The target is glutamyl-tRNA amidotransferase, or possibly one domain of it, from Candidatus Beckwithbacteria bacterium RBG_13_35_6: MSIRNKILEDIITALKSQEKFKLEVLRYINSQIKYKEIELKRRQLNDKEVIEILISQLKKLDESLEMFNKGNRQDLIDKTNQEIEILKSYLPKQMSEEELEKKVVKLLAKHQEIKNPGQLIGLAVKELAGKADNKRIAEVVMTKIRMTG

The starting design is a 93-residue minibinder: SLEEEAERLKKEVKDLYDKMMKIARKKPNSKELIKIFKEFKKLADKVIKFLDNLEKLKKVSKDKKKIDILIIQAKDIIELIVIYEGIEVIENN

Predicted structure:
Amino acid sequence: MSIRNKILEDIITALKSQEKFKLEVLRYINSQIKYKEIELKRRQLNDKEVIEILISQLKKLDESLEMFNKGNRQDLIDKTNQEIEILKSYLPKQMSEEELEKKVVKLLAKHQEIKNPGQLIGLAVKELAGKADNKRIAEVVMTKIRMTG
Amino acid sequence: SLEEEAERLKKEVKDLYDKMMKIARKKPNSKELIKIFKEFKKLADKVIKFLDNLEKLKKVSKDKKKIDILIIQAKDIIELIVIYEGIEVIENN
Repeated sequence: MSIRNKILEDIITALKSQEKFKLEVLRYINSQIKYKEIELKRRQLNDKEVIEILISQLKKLDESLEMFNKGNRQDLIDKTNQEIEILKSYLPKQMSEEELEKKVVKLLAKHQEIKNPGQLIGLAVKELAGKADNKRIAEVVMTKIRMTG
Repeated sequence: SLEEEAERLKKEVKDLYDKMMKIARKKPNSKELIKIFKEFKKLADKVIKFLDNLEKLKKVSKDKKKIDILIIQAKDIIELIVIYEGIEVIENN
């Protein structure tokens, strides 16, 4: 089952069980998916494209957490963490450190013409989105660039 | 028939969407628009009841493929309603 279809099934379940908070979280993500699908002339998004939407939203939520921590708003912190856990449940299983290194080395070999570290990090994050922590991806890319550089 | 009910529900969603779009273009934050979103919620409940009935009928039906097609259609209708209700959430945020 695709991630897109699992989100729809969970929306229907949340509607039936009156899980209002989960419904609102999933409704927002579903709306972002559908807006992107309209932009792409009504083609259904694949799992990679849905993962990109999820990661973008997770990044925004992490930024919100930082702001709520500074304001000591524990109620908003708790809600934001709950939303993060819901969205993370749709991400694929995380890859091992060894697997991550292999993928990064392969990507760098494929794009030897690119010298800008930020551009290489961007490509790696886009390809590996949701399968590894973005900070860890960036660290591995920078490590491998220095070794080849 | 079940097929006729599915088509009627699909038409109801389309008609309500067209009404929403006419109102939104002229009066984007009106009380009339709020009433339309309340109508979408009622329509979602109606489609969920139809879906629940289809799932019960599938358990005893000899023609499970026909019922599965209708279940897919009912779920697609619910997705459209959720999207249209999501327009309200996005505009109010």

The site is a helical surface where the target's nonpolar L8, I11, I12 and L15 lie among its charged R4, E9, K16, R27 and K34. The binder meets it mainly with helices 2 and 3. All structures and outcomes here are a model's predictions, unverified by measurement.

## Mutant 1

Binder E55 forms a salt bridge with target K16, E79 pairs with target R4 and touches L8 and K34, and V82 rests against target I11 and R27. Do E to D at position 55, E to D at position 79 and V to A at position 82 make a stronger binder?

No, it is predicted to be far weaker, with no reliable placement. The shorter side chains may fail to reach their partners.

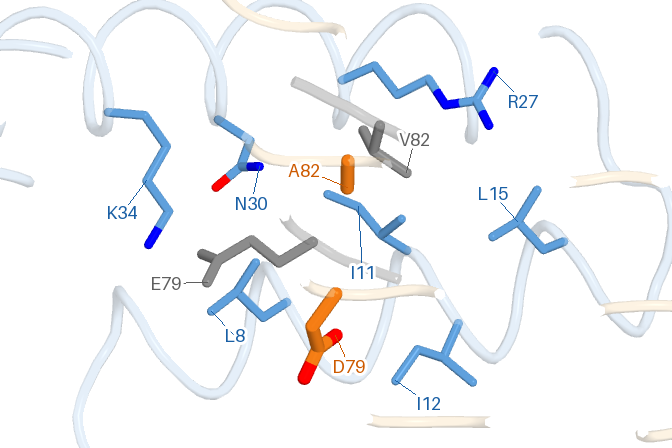
E to D at position 79 and V to A at position 82 (old side chains gray, new orange) near target L8, I11, R27 and K34 (blue). Dashes in these pictures mark polar contacts in a single prediction; the text goes by what most predictions agree on, which may be fewer bonds.

## Mutant 2

Binder P28, in a loop, has no lasting target contact; K75 pairs with target E9 and touches I12; G86 grazes target R27. Would P to K at position 28, K to L at position 75 and G to L at position 86 strengthen the grip?

No, the modelled grip weakens greatly, and docking becomes uncertain. Losing the charge pair or crowding position 86 could be responsible.

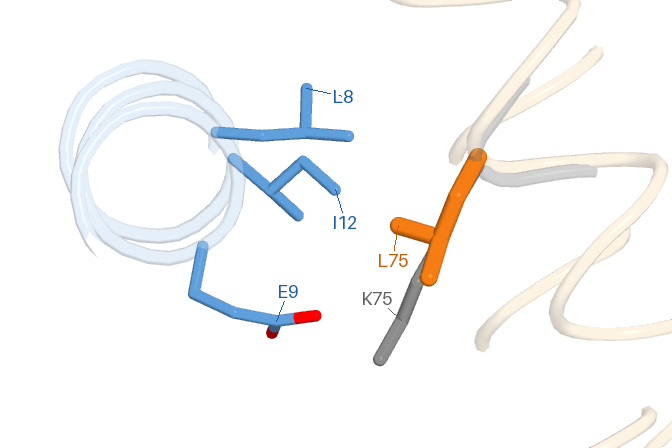
K to L at position 75, overlaid on the earlier pose, near target L8, E9 and I12.

## Mutant 3

Binder F37, in helix 2, has no consistent target contact. Does F to K at position 37 enhance affinity over the best design so far?

Yes, predicted affinity is enhanced, and K37 is carried forward. The lysine makes no steady contact either, so contacts do not explain the gain.

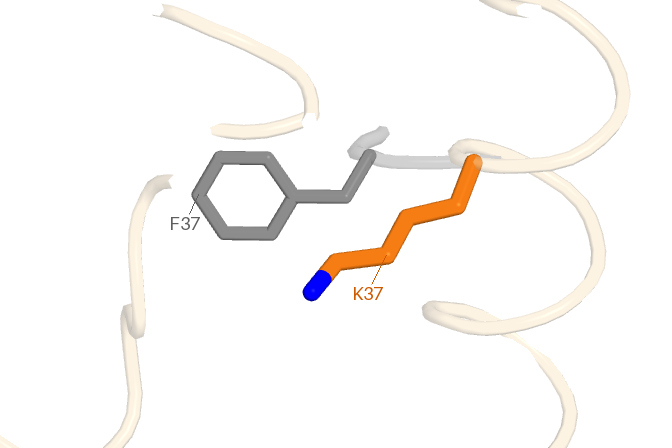
F to K at position 37, with no target residue close enough to draw.

## Mutant 4

In binder helix 3, L80 has no regular target partner, while I83 leans on target K34. Do L to D at position 80 and I to D at position 83 hurt or help?

They help predicted binding, and both are kept. Each aspartate forms a salt bridge with target K34, while binder E79 loses its own bridge to that lysine. Charge matching probably helps, though neither substitution is tested alone.

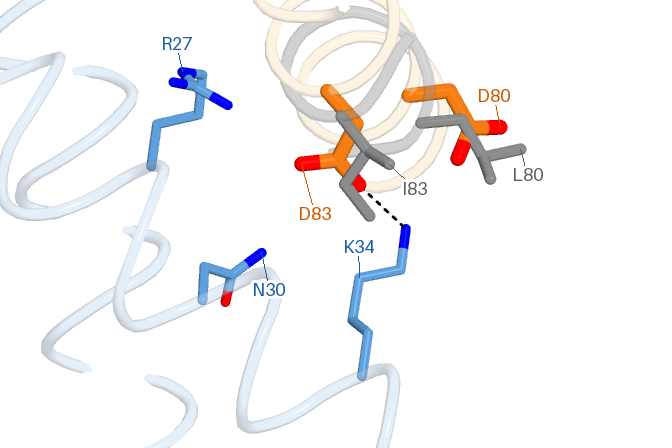
L to D at position 80 and I to D at position 83 near target R27, N30 and K34.

## Mutant 5

Binder A44 brushes target L15, I48 sits against target L15 and K16, and E79 now hydrogen-bonds to target N30 besides pairing with R4. Do A to G at position 44, I to T at position 48 and E to Q at position 79 give a stronger binder?

No, computed binding is much weaker, with no dependable pose. Glutamine lacks the charge, threonine offers less nonpolar surface and glycine can loosen helices, so any could contribute.

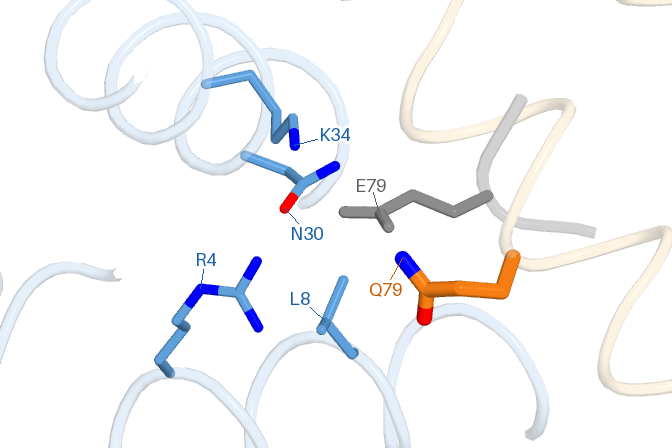
E to Q at position 79 near target R4, L8, N30 and K34.

## Mutant 6

Binder L51 touches target I12, V82 meets target I11 and R27, and D83 pairs with target K34. Would L to F at position 51, V to T at position 82 and D to Y at position 83 tighten the grip?

No, the predicted grip is far weaker and the placement unclear. Extra bulk beside target I12, or a hydroxyl beside target I11, may fit poorly.

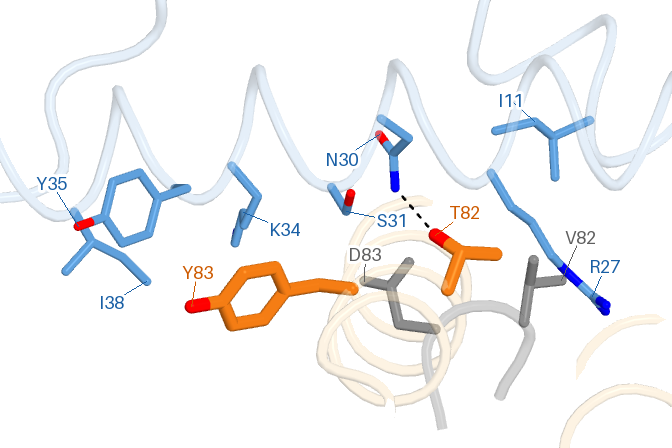
V to T at position 82 and D to Y at position 83 near target I11, R27, K34 and Y35.

## Mutant 7

Binder I48 covers target L15 and K16, and K75 bridges to target E9. Do I to L at position 48 and K to H at position 75 enhance affinity?

No, expected affinity is sharply diminished, with no trustworthy pose. Mostly neutral histidine probably replaces lysine poorly, and leucine's different branching may also matter.

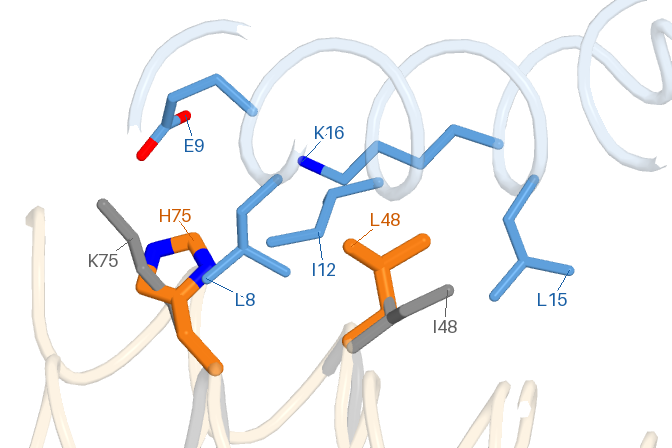
I to L at position 48 and K to H at position 75, overlaid on the earlier pose, near target E9, I12, L15 and K16.

## Mutant 8

Binder D52 and E79 pair with target K16 and R4 respectively, and V82 contacts target I11 and R27. Do D to E at position 52, E to L at position 79 and V to A at position 82 hurt or help?

They hurt predicted binding badly, leaving the interface unresolved. Plausibly, both a salt bridge and nonpolar packing are lost.

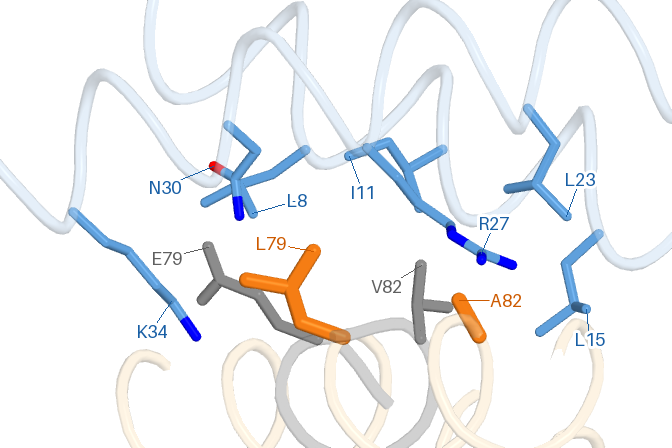
E to L at position 79 and V to A at position 82 near target L8, I11, R27 and K34.

## Mutant 9

Binder I48 and V82 touch target L15 and I11 respectively, while E79 pairs with target R4. Is the binder stronger with I to W at position 48, E to T at position 79 and V to E at position 82?

No, it is modelled as much weaker and cannot be placed reliably. Likely liabilities include tryptophan's bulk, the missing bridge and a charge against nonpolar surface.

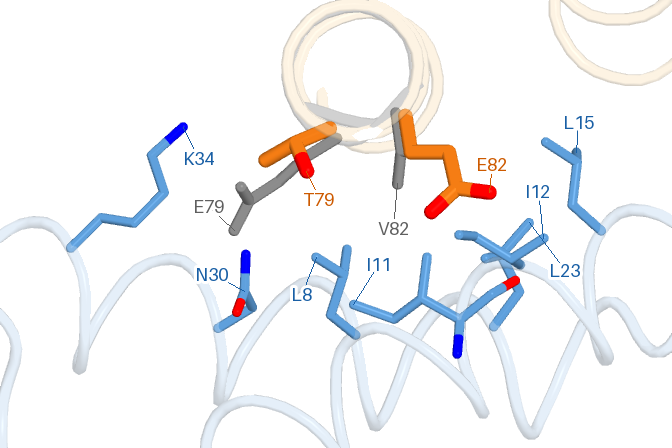
E to T at position 79 and V to E at position 82, overlaid on the earlier pose, near target L8, I11 and K34.

## Mutant 10

Binder I48 lies against target L15 and K16, and E79 reaches target R4, L8, N30 and K34. Would I to T at position 48 and E to D at position 79 strengthen the grip?

No, the computed grip weakens severely, with no convincing pose. Charge is preserved, suggesting that reach at 79, nonpolar surface at 48, or both matter.

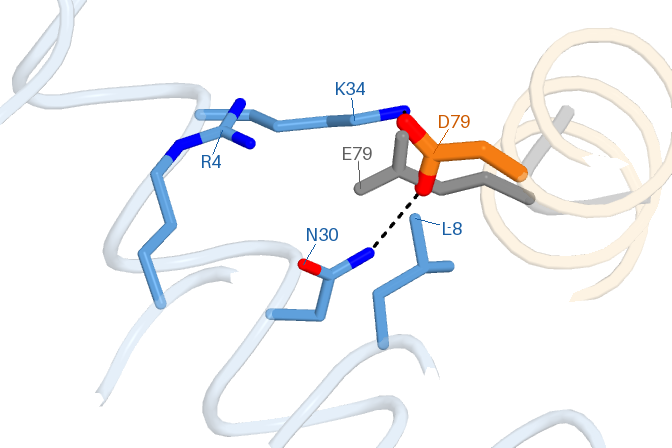
E to D at position 79 near target R4, L8, N30 and K34.

## Mutant 11

Binder I48 touches target L15 and K16, D52 pairs with that lysine, and I78 rests on target I12. Do I to Y at position 48, D to E at position 52 and I to M at position 78 enhance affinity?

No, predicted affinity is greatly diminished and the docking doubtful. Longer side chains may disturb a close fit.

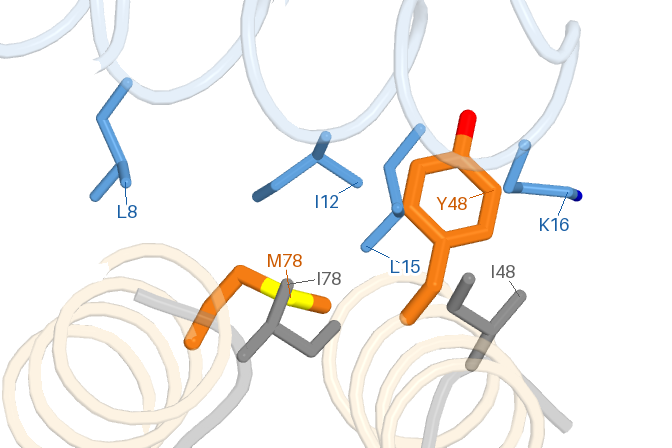
I to Y at position 48 and I to M at position 78 near target I12, L15 and K16.

## Mutant 12

Binder A44 and G86 just reach target L15 and R27 respectively, and D52 bridges to target K16. Do A to V at position 44, D to S at position 52 and G to L at position 86 hurt or help?

They hurt modelled binding greatly, and no clear pose emerges. Serine cannot form the salt bridge, and the larger residues may crowd the interface.

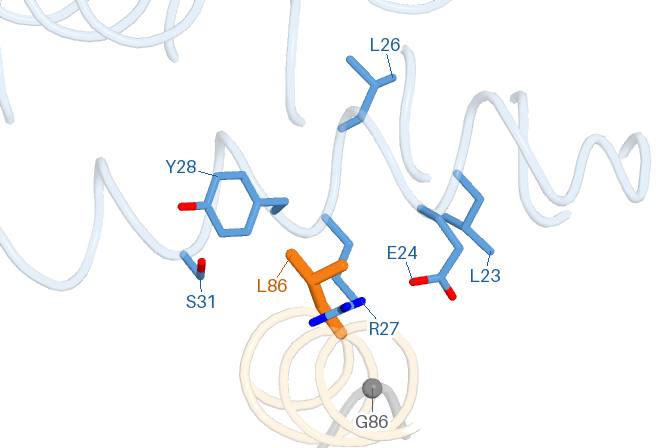
G to L at position 86, overlaid on the earlier pose, near target E24, R27 and Y28.

## Mutant 13

Binder E12, in helix 1, has no stable target contact, while K75 pairs with target E9 and touches I12. Do E to Q at position 12 and K to L at position 75 make a stronger binder?

No, it is expected to be far weaker, with uncertain placement. As in mutant 2, the lost bridge to target E9 is a likely cause.

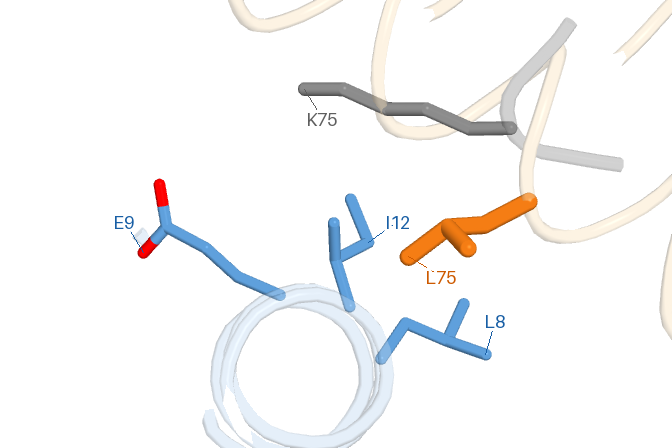
K to L at position 75 near target L8, E9 and I12.

## Mutant 14

Binder D45 in helix 2 and V89 in a loop lack steady target contacts, while D83 pairs with target K34. Would D to K at position 45, D to F at position 83 and V to I at position 89 strengthen the grip?

Yes, predicted binding strengthens, and all three are kept. F83 nestles against target S31, K34, Y35 and I38, while binder E79 loses its hydrogen bond to target N30. Binder K45 and I89 make no lasting contact, so the ring's broader packing is the likeliest explanation, though it is not isolated.

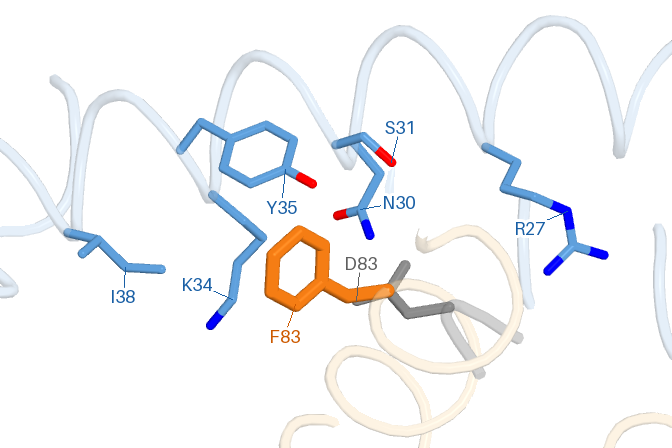
D to F at position 83 near target S31, K34, Y35 and I38.

## Mutant 15

Binder F83 touches target S31, K34, Y35 and I38. Does F to W at position 83 enhance affinity over the best design so far?

No, predicted affinity is comparable, so F83 stays. Tryptophan meets the same residues, binder E79 gains a backbone hydrogen bond with target N30, and binder E85 gains packing against target R27. Phenylalanine may already cover the useful surface.

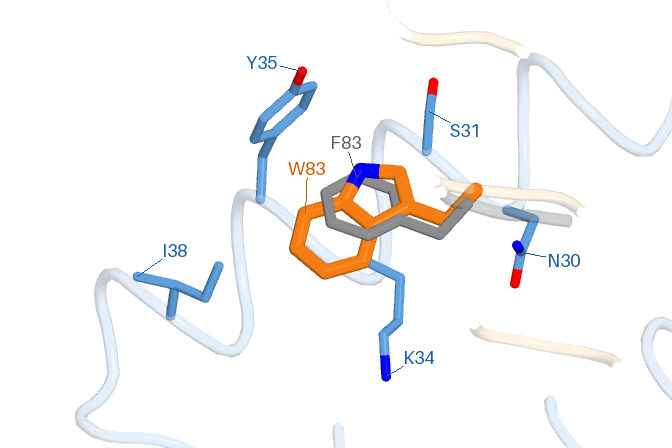
F to W at position 83 near target S31, K34, Y35 and I38.

## Mutant 16

Binder I78 contacts target I12, E79 bridges to target R4, and F83 covers target S31, K34, Y35 and I38. Do I to V at position 78, E to Y at position 79 and F to Y at position 83 hurt or help?

They hurt computed binding severely. V78 only grazes target I12 and L15. Y79 touches target L8 and makes a backbone hydrogen bond with N30, but loses the R4 bridge. Y83 keeps only target S31 and K34. Together these losses probably explain the drop.

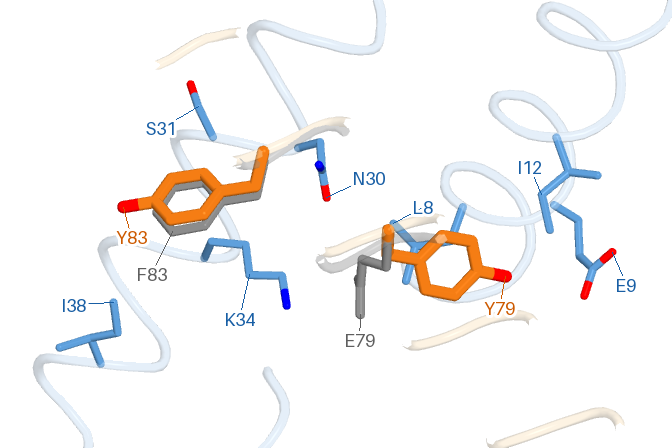
E to Y at position 79 and F to Y at position 83 near target L8, N30, S31 and K34.

## Mutant 17

Binder I48 rests on target L15 and K16, while E55 now only brushes that lysine. Do I to Q at position 48 and E to Y at position 55 give a stronger binder?

No, it is predicted to be much weaker, without a reliable pose. Polar glutamine probably suits target L15 poorly, though tyrosine may contribute.

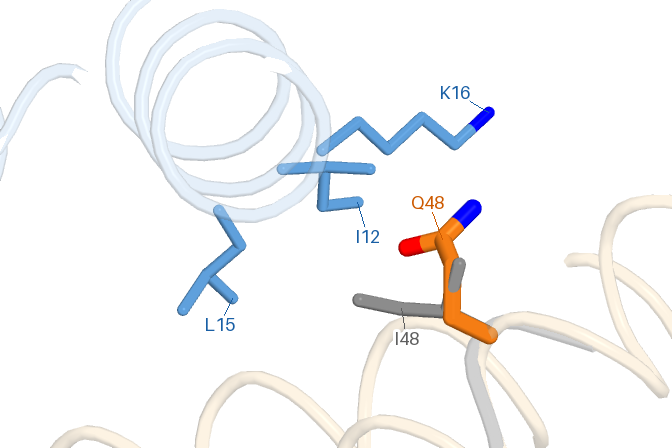
I to Q at position 48, overlaid on the earlier pose, near target I12, L15 and K16.

## Mutant 18

Binder D52 pairs with target K16, and I81 has no persistent target contact. Would D to S at position 52 and I to H at position 81 strengthen the grip?

No, the modelled grip is far weaker and the pose uncertain. The missing bridge may matter, or histidine may disturb the binder's own packing.

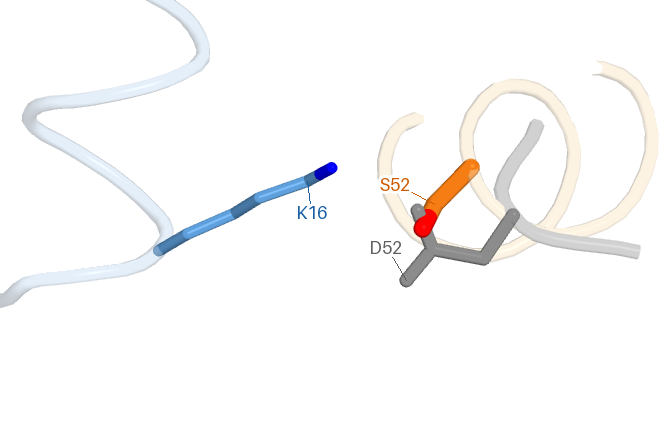
D to S at position 52, overlaid on the earlier pose, near target K16.

## The resulting design

Mutant 14 is best overall, carrying K37, K45, D80, F83 and I89. It is predicted to bind far better than the start, with a confidently modelled interface.

Its sequence is: SLEEEAERLKKEVKDLYDKMMKIARKKPNSKELIKIKKEFKKLAKKVIKFLDNLEKLKKVSKDKKKIDILIIQAKDIIEDIVFYEGIEIIENN

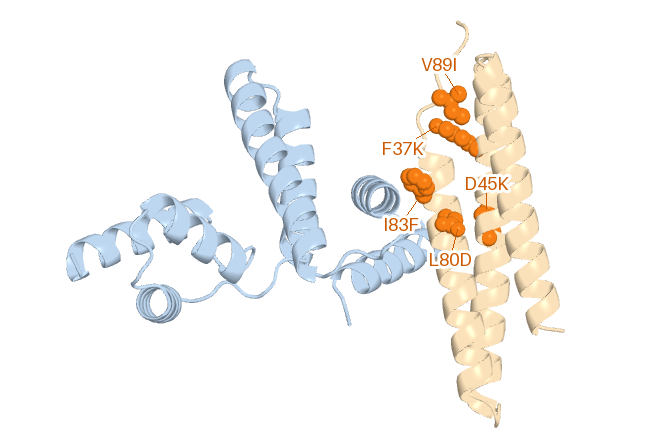
The final complex, with the target pale blue, the binder pale orange and side chains that differ from the start as orange spheres.

## What the target wants

The predictions favor an aliphatic center, with binder I48, L51, I78 and V82 against target I11, I12 and L15. Around it they favor complementary charges: D52 with target K16, K75 with target E9, E79 with target R4, D80 with target K34, and E85 with target R27. At binder position 83, phenylalanine and tryptophan serve about equally against target S31, K34, Y35 and I38.

They disfavor reshaping the center or making it polar, and removing or resizing the charged side chains at binder positions 52, 75 and 79. Even conservative combinations fare badly, although these substitutions always come in groups, so the cost of each remains an inference.